# Redesigning a nanobody against an Erwiniaceae lipoprotein

The target is a lipoprotein from Erwiniaceae.

Target sequence: MKKIMLLFLLILASCGSGDKLQFNLPGDANITLNSICINAKSGEILSYYLLSSSVNQYKKPLSMEDDIQKFYPNMCVFSRFEKNESYTLIYILDQKKYRVEFRVDHEGNIIKKFR

Starting nanobody, numbered sequentially along the chain: DVQLVESGGGLVQAGGSLRLSCAASGFKLSIFTMYWGRQAPGKGREWVSGIDLLEGRTAYASSVKGRFTISRDNAKNTLYLQMNNLKPEDTALYYCVKSLELSPDSGDIDDPDNYWGQGTQVTVSS

Co-folded model of the target and the binder:
Amino acid sequence: MKKIMLLFLLILASCGSGDKLQFNLPGDANITLNSICINAKSGEILSYYLLSSSVNQYKKPLSMEDDIQKFYPNMCVFSRFEKNESYTLIYILDQKKYRVEFRVDHEGNIIKKFR
Amino acid sequence: DVQLVESGGGLVQAGGSLRLSCAASGFKLSIFTMYWGRQAPGKGREWVSGIDLLEGRTAYASSVKGRFTISRDNAKNTLYLQMNNLKPEDTALYYCVKSLELSPDSGDIDDPDNYWGQGTQVTVSS
């Protein structure tokens, strides 16, 4: 019984992590109500980003660019961030997949999620 | 330039199998939701299957679930549809579709943001 439960837990952990594991590295960005700007080291290349939001129930990206080559400090995504909405930015920097999550509260404060 | 080139269609008897391929160029399949769609003669376009930008989630129309399997090979930038136990009602022109949707099961095949290939014909004889 103990070995069967352990094997079951390993299977569940493997099955439940697919989409979140793809952009799991904690991102590093500066957020204003009009922009999210990715922080990077000299020489790092931004090749992809996708910004999604509860504004449209996460149905489609608010903004995205693929197959790009941007260097710091040219790594800002400009968007108007609305009160009482949540946002997710995923991006690829030097082949690594990062995620930044934040929300804007009813007063217009930006609340980052650190997980 | 974005291009989607479908292949692998043909004539097959009911109960048979076919594997469709879609070679993509001008973008990376791995970062878009991709669909297979089809259009039977005299009918509208129908969503068949989807795979999200992460290979962990797939979705199927009820008419094909259990018989068709969508997959992709990111190294070859190619999308696949394995079609088993084919039926005459599966006869259609099959299309690879690039979507901006973030879910594989939206089913909005007429979305103006979709990019369609030219299609490959599948004909299932009874």

All structures and effects on binding here are a model's predictions, plausible but not measured.

## Step 1: L100→A

Replacing L100 with alanine in the binder's CDR3 loop weakens predicted binding. The leucine lightly brushes target K59, K60, P61 and M64, while alanine reaches only K60 and P61. Even these glancing contacts may matter, or the leucine may help shape the loop. The starting nanobody remains the best design so far.

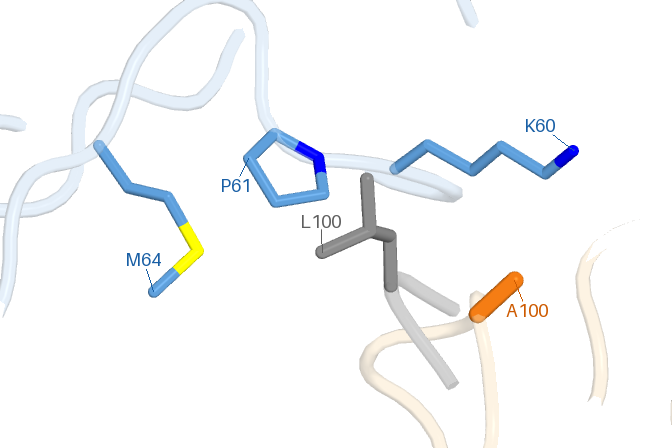
L100→A beside target K60, P61 and M64, with the old side chain in gray, the new one in orange and target residues in blue. Here and below, any dashes link polar atoms that lie close in one sampled model; the description keeps to bonds found in a majority of the models.

## Step 2: L54→Q and E101→W

With L54→Q in CDR2 and E101→W in CDR3, the design ranks about the same. Position 54 stays at the fringe of the interface, near target K20 and Q22. The tryptophan keeps the glutamate's contact with target K59 and adds K60, while binder I31 trades target D66 for F23. The rearranged contacts bring no clear benefit, and neither replacement is kept.

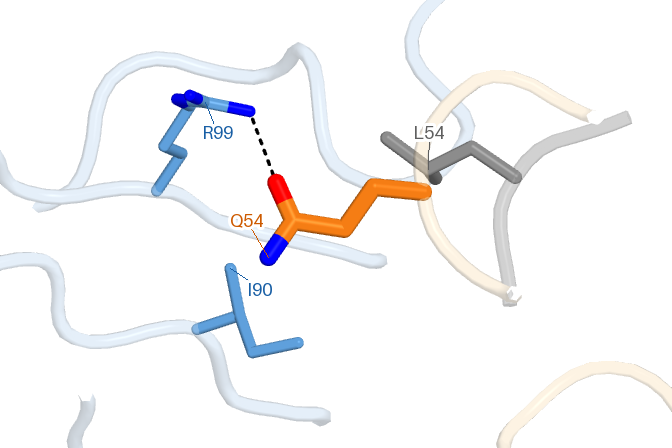
L54→Q with target I90 and R99, the old binder overlaid on the new pose.

## Step 3: E55→L, L102→F and P104→V

Combining E55→L in CDR2 with L102→F and P104→V in CDR3 makes predicted binding far weaker. Binder E55 and P104 have no steady partners beforehand, but L102 nestles against target L50, K59, K60 and P61, with a backbone hydrogen bond to K59. The variant cannot be placed confidently on the target. A rigid ring may fit leucine's site poorly, although losing the proline could also loosen the loop.

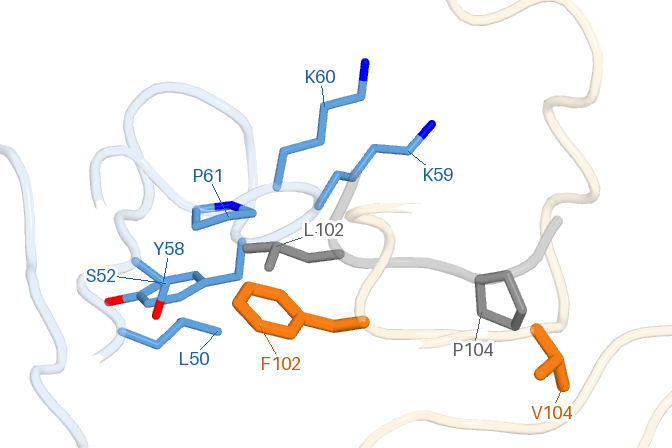
L102→F and P104→V with target L50, S52 and Y58 through P61.

## Step 4: L100→W

Tryptophan at binder position 100 ranks lower than the starting leucine. No reliable pose emerges, so there are no new contacts to compare with leucine's light ones. Since alanine also loses, the position seems to prefer something of leucine's size and shape.

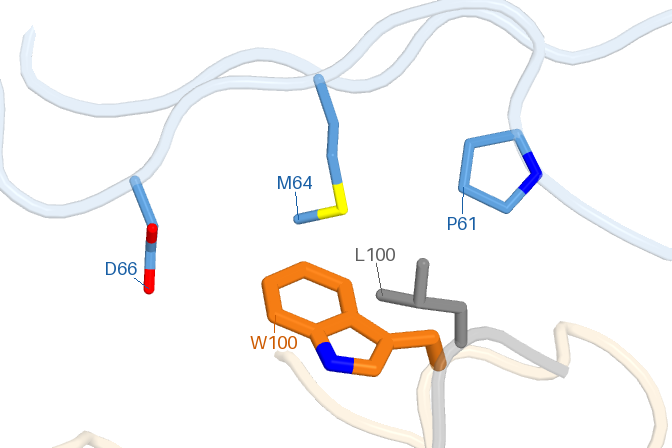
L100→W near target P61, M64 and D66.

## Step 5: F32→L and L54→I

Predicted binding weakens when F32→L in CDR1 is paired with L54→I in CDR2. Binder F32 originally rests on target M64, a favorable pairing of an aromatic ring with methionine, while L54 only grazes the target. Losing the ring is a plausible cause, but the new pose is uncertain and the two effects cannot be separated.

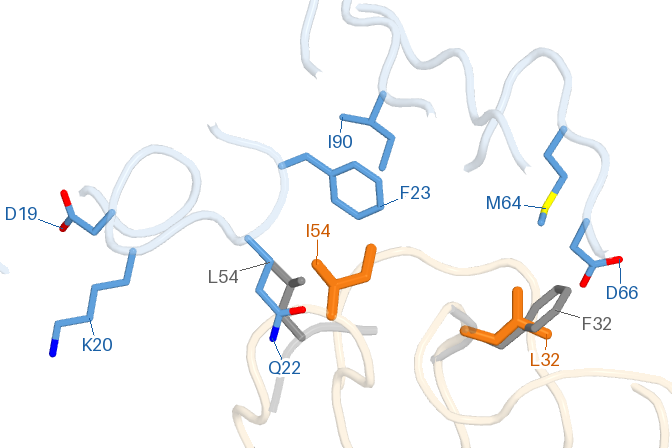
F32→L and L54→I amid target residues including Q22, F23, M64 and D66.

## Step 6: L102→E and D113→G

The CDR3 replacements L102→E and D113→G send the design far down the ranking. The first puts a charge where leucine lay against target L50 and P61, and the second removes the acid that formed a salt bridge with target K60. Either could be costly, though there is no trustworthy pose to show how.

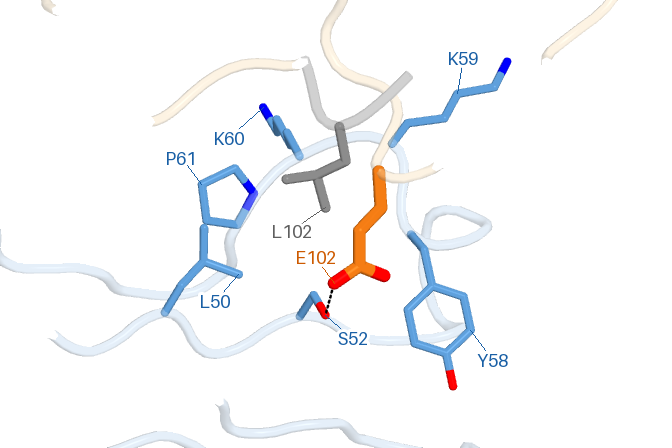
L102→E with target L50, S52 and Y58 through P61.

## Step 7: L102→N

On its own, L102→N gives much weaker predicted binding. Asparagine is close to leucine in size but polar, and the binder no longer settles into a confident pose. This suggests that the patch formed by target L50, P61 and the hydrocarbon stems of K59 and K60 needs a nonpolar partner.

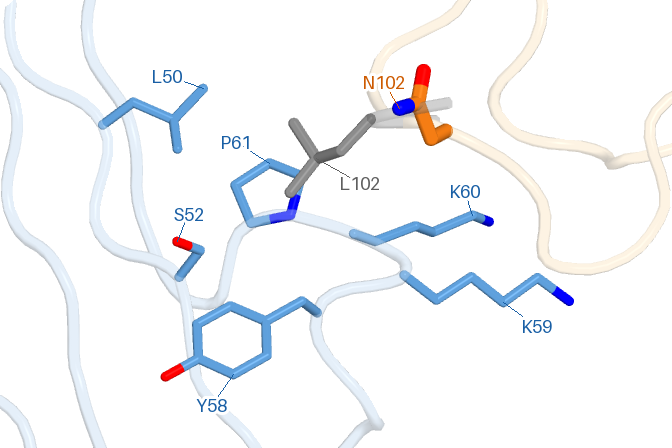
L102→N overlaid on the earlier design's pose, with target L50, S52 and Y58 through P61.

## Step 8: R57→T and D113→Q

A design carrying R57→T in CDR2 and D113→Q in CDR3 ranks lower. Position 57 has no steady target contact in either form. At 113, the salt bridge to target K60 dwindles to a faint touch from neutral glutamine.

The pose shifts too: binder L53 meets target F23, and binder I31 gains a backbone hydrogen bond to target Y48 while leaving D66. The lost charge pair may outweigh the gains.

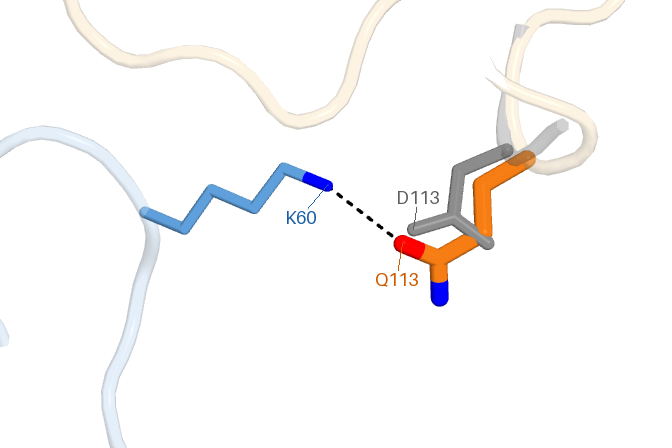
D113→Q beside target K60, the old binder overlaid on the new pose.

## Step 9: F32→R and D113→F

Together, F32→R in CDR1 and D113→F in CDR3 weaken predicted binding sharply. A charged side chain replaces the ring on target M64, and a ring replaces the acid paired with target K60. Both look like chemical mismatches, but the pose is too uncertain to confirm either.

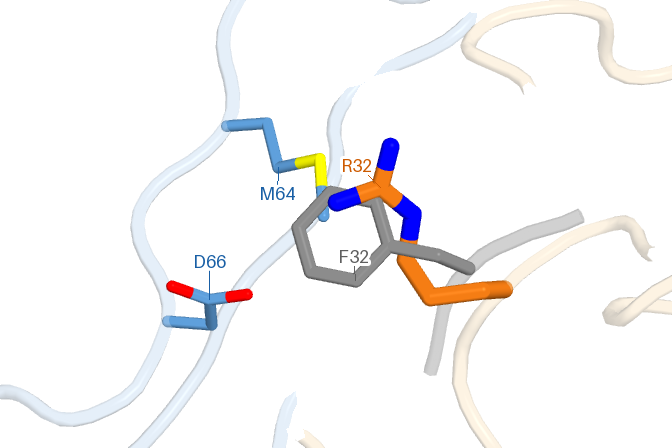
F32→R near target M64 and D66.

## Step 10: L100→I and D108→H

The ranking falls with L100→I and D108→H, both in CDR3. Isoleucine sits more firmly against target K60, while histidine loses the aspartate's slight contact with target K59. The binder shifts, separating its E101 from target K59 and breaking the salt bridge from its D113 to target K60. A closer local contact apparently fails to repay these losses, and the starting nanobody is still the best design so far.

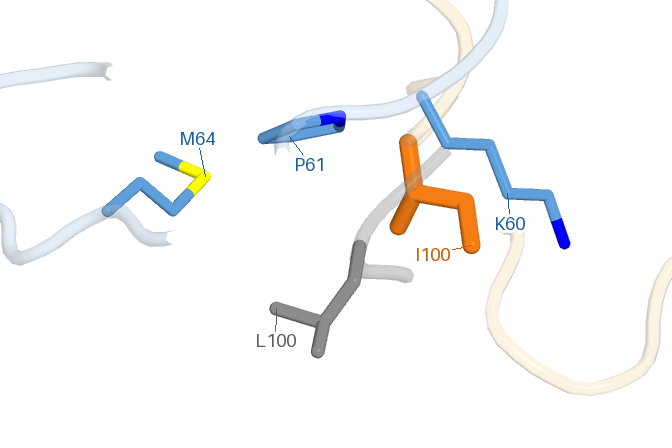
L100→I with target K60, P61 and M64.

## Step 11: I31→H and D52→Y

With I31→H in CDR1 and D52→Y in CDR2, predicted binding is stronger. Isoleucine simply rests against target Y48 and D66. Histidine keeps those contacts, reaches target I92 and hydrogen-bonds to D66, while its backbone bonds to Y48. A polar ring seems well suited to this mix of aromatic, aliphatic and acidic neighbors.

Binder Y52, like the aspartate before it, has no steady target contact, but it could influence the accompanying shift in pose. Binder I51 now meets target D19 and binder L53 meets F23 and I90, while binder E101 leaves K59. Neither replacement can take sole credit, and both go into the new best design so far.

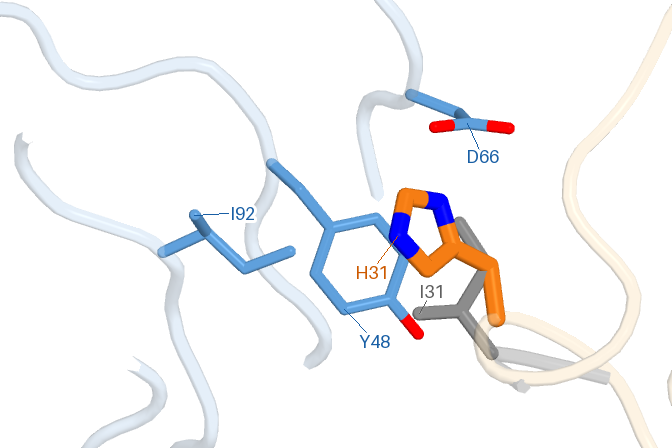
I31→H with target Y48, D66 and I92, the old binder overlaid on the new pose.

## Step 12: S103→V

Adding S103→V in CDR3 moves the design higher. Serine only skims target Y58 and K59, whereas valine presses against Y58. Its methyl groups probably give the tyrosine ring a better nonpolar surface than serine's hydroxyl does. The valine is carried forward.

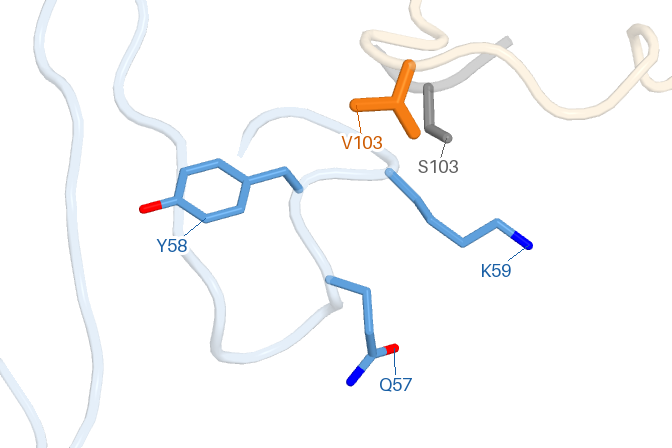
S103→V beside target Q57, Y58 and K59.

## Step 13: L53→I, T58→W and D105→E

The combination of L53→I and T58→W in CDR2 with D105→E in CDR3 strengthens predicted binding. Binder T58 touches and hydrogen-bonds to target G18. The broader tryptophan lies across target C15, G16 and D19, and its backbone bonds to that of S14.

The other replacements shed contacts: binder I53 keeps target F23 but loses I90, and E105 gives up a salt bridge with target K59. Elsewhere, binder L54 gains target S52, binder S106 gains K59, and binder N74 loses a hydrogen bond to Q22. Tryptophan is a tempting explanation, but its effect is not isolated. All three replacements join the best design so far.

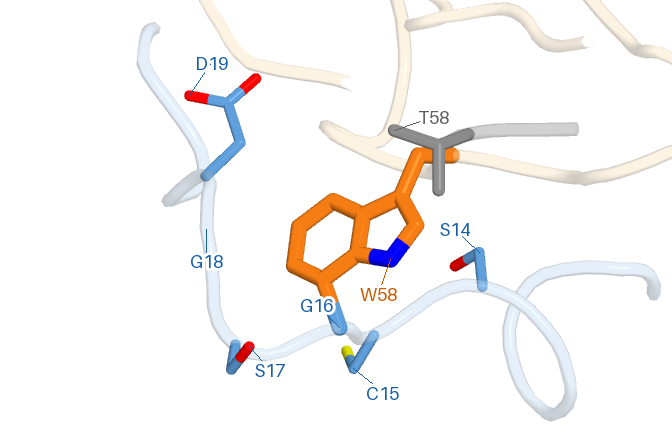
T58→W along target residues S14 through D19.

## Step 14: H31→I and S106→Y

Applying H31→I in CDR1 and S106→Y in CDR3 lowers the ranking. Isoleucine retains the contact and backbone hydrogen bond with target Y48 but loses D66 and I92. Tyrosine keeps serine's contact with target K59 and adds Q57. The result fits a useful role for histidine, although the tyrosine may carry its own cost. Neither replacement is kept.

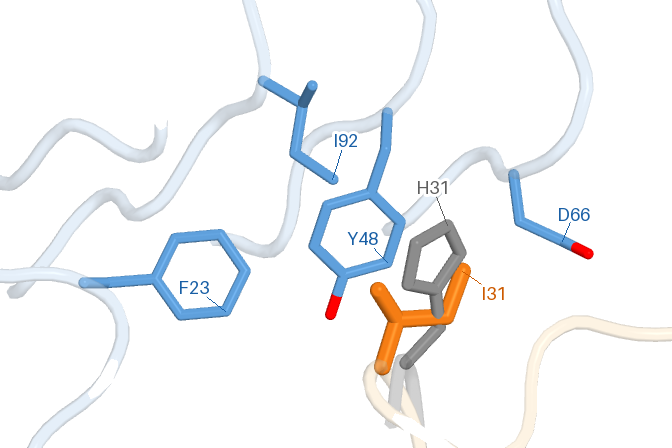
H31→I with target F23, Y48, D66 and I92.

## Step 15: G56→D and L100→K

Predicted binding is far weaker with G56→D in CDR2 and L100→K in CDR3. Aspartate leans on target L21, which glycine only grazed, and lysine retains just the light contacts with target K60 and P61. Binder L54 leaves target S52, Y58 and T88 for I90, and binder E101 gains target K60.

Charge may be the problem, since the new acid replaces a residue near target D19 and the new lysine lies near K60. Losing glycine's flexibility could also disturb CDR2.

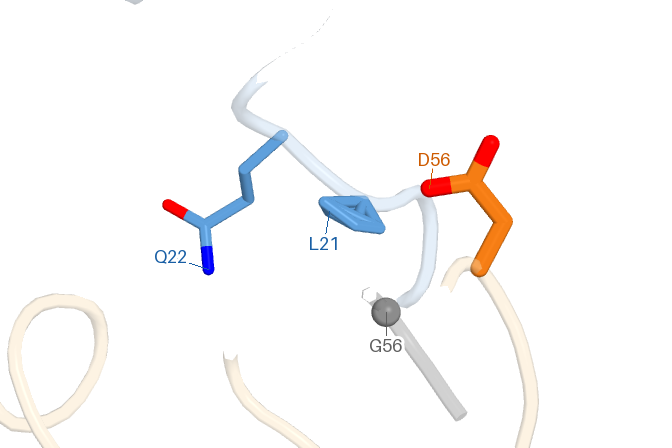
G56→D near target L21 and Q22, the old binder overlaid on the new pose.

## Step 16: L54→I, L102→I and D113→L

This step brings L54→I in CDR2 together with L102→I and D113→L in CDR3, and it ranks far lower. Both isoleucines preserve their backbone hydrogen bonds, but I54 loses target S52, Y58 and T88, and I102 loses target L50 and Y58. Isoleucine branches closer to the backbone than leucine and may fill these sites less well.

The salt bridge from position 113 to target K60 also disappears, as do the contacts of binder S30 with target Q22 and binder S106 with K59. The blame may well be shared.

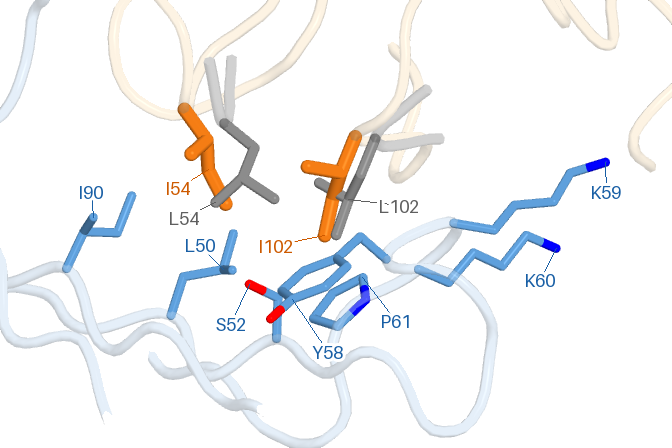
L102→I and L54→I with target L50, S52, Y58 through P61, and I90.

## Step 17: L54→V and L102→H

Pairing L54→V in CDR2 with L102→H in CDR3 leaves predicted binding much weaker. The shorter valine keeps target T88 and gains L50 but loses S52 and Y58. Binder E55 loses its salt bridge to target R99, and binder S106 leaves K59.

Histidine retains most of leucine's neighbors and the backbone bond to target K59, though it no longer packs against that residue. As with asparagine, polarity may be unwelcome here, but the valine could contribute just as much.

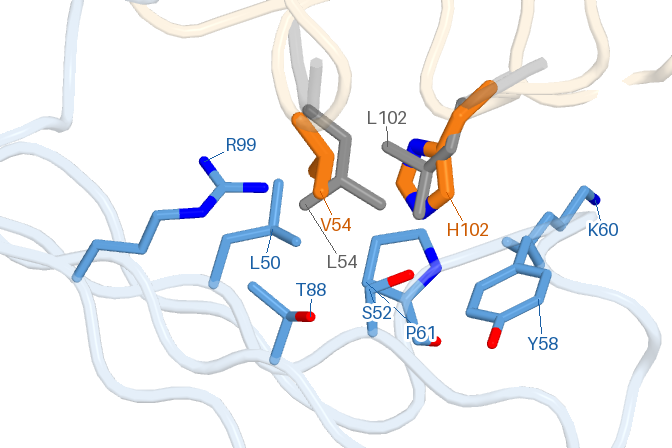
L102→H and L54→V amid target residues including L50, S52, Y58, P61 and T88.

## Step 18: V103→P

The single CDR3 replacement V103→P ranks far below the best design so far. Proline contacts target K59 in place of Y58, and the pose shifts. Binder S30, L54 and S106 lose their respective contacts with target Q22, S52 and K59. Besides giving up the tyrosine contact, proline probably constrains the backbone awkwardly beside binder L102. Valine stays.

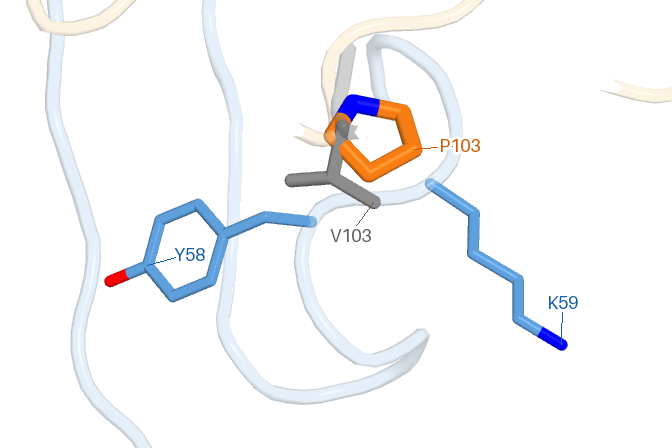
V103→P with target Y58 and K59, the old binder overlaid on the new pose.

## The final design

The best design overall comes from step 13 and carries I31→H, D52→Y, L53→I, T58→W, S103→V and D105→E. It ranks far above the start, and its interface is predicted with confidence.

Final sequence: DVQLVESGGGLVQAGGSLRLSCAASGFKLSHFTMYWGRQAPGKGREWVSGIYILEGRWAYASSVKGRFTISRDNAKNTLYLQMNNLKPEDTALYYCVKSLELVPESGDIDDPDNYWGQGTQVTVSS

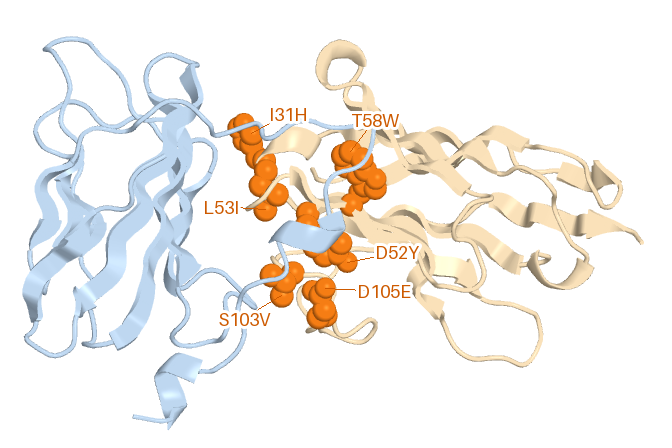
The final complex, with the target in pale blue, the binder in pale orange and side chains that differ from the start as orange spheres.

## What this target wants from a binder

In CDR3, the predictions favor nonpolar side chains against target L50 and the stretch from Y58 to P61. Leucine at 102 and valine at 103 have the clearest support from single replacements. Leucine is also preferred at 100, for reasons its light contacts do not fully explain. Aspartates at 111 and 113 pair with target K60, and every variant replacing D113 ranks lower, though always alongside other changes.

In CDR1, the favored design places histidine at 31 against target Y48, D66 and I92, and phenylalanine at 32 against M64. In CDR2, it sets I53 on target F23, L54 on target S52, Y58 and T88, and W58 across target C15, G16 and D19. Binder E55 and framework R72 add salt bridges to target R99 and D19. These preferences are less certain, because they rest on combined replacements or modelled contacts alone.

The predictions argue against polar residues at 102, proline at 103, resizing position 100 and removing the acid at 113. They also suggest caution with seemingly mild replacements of the leucines at 54 and 102, where backbone hydrogen bonds can survive while side-chain contacts are lost.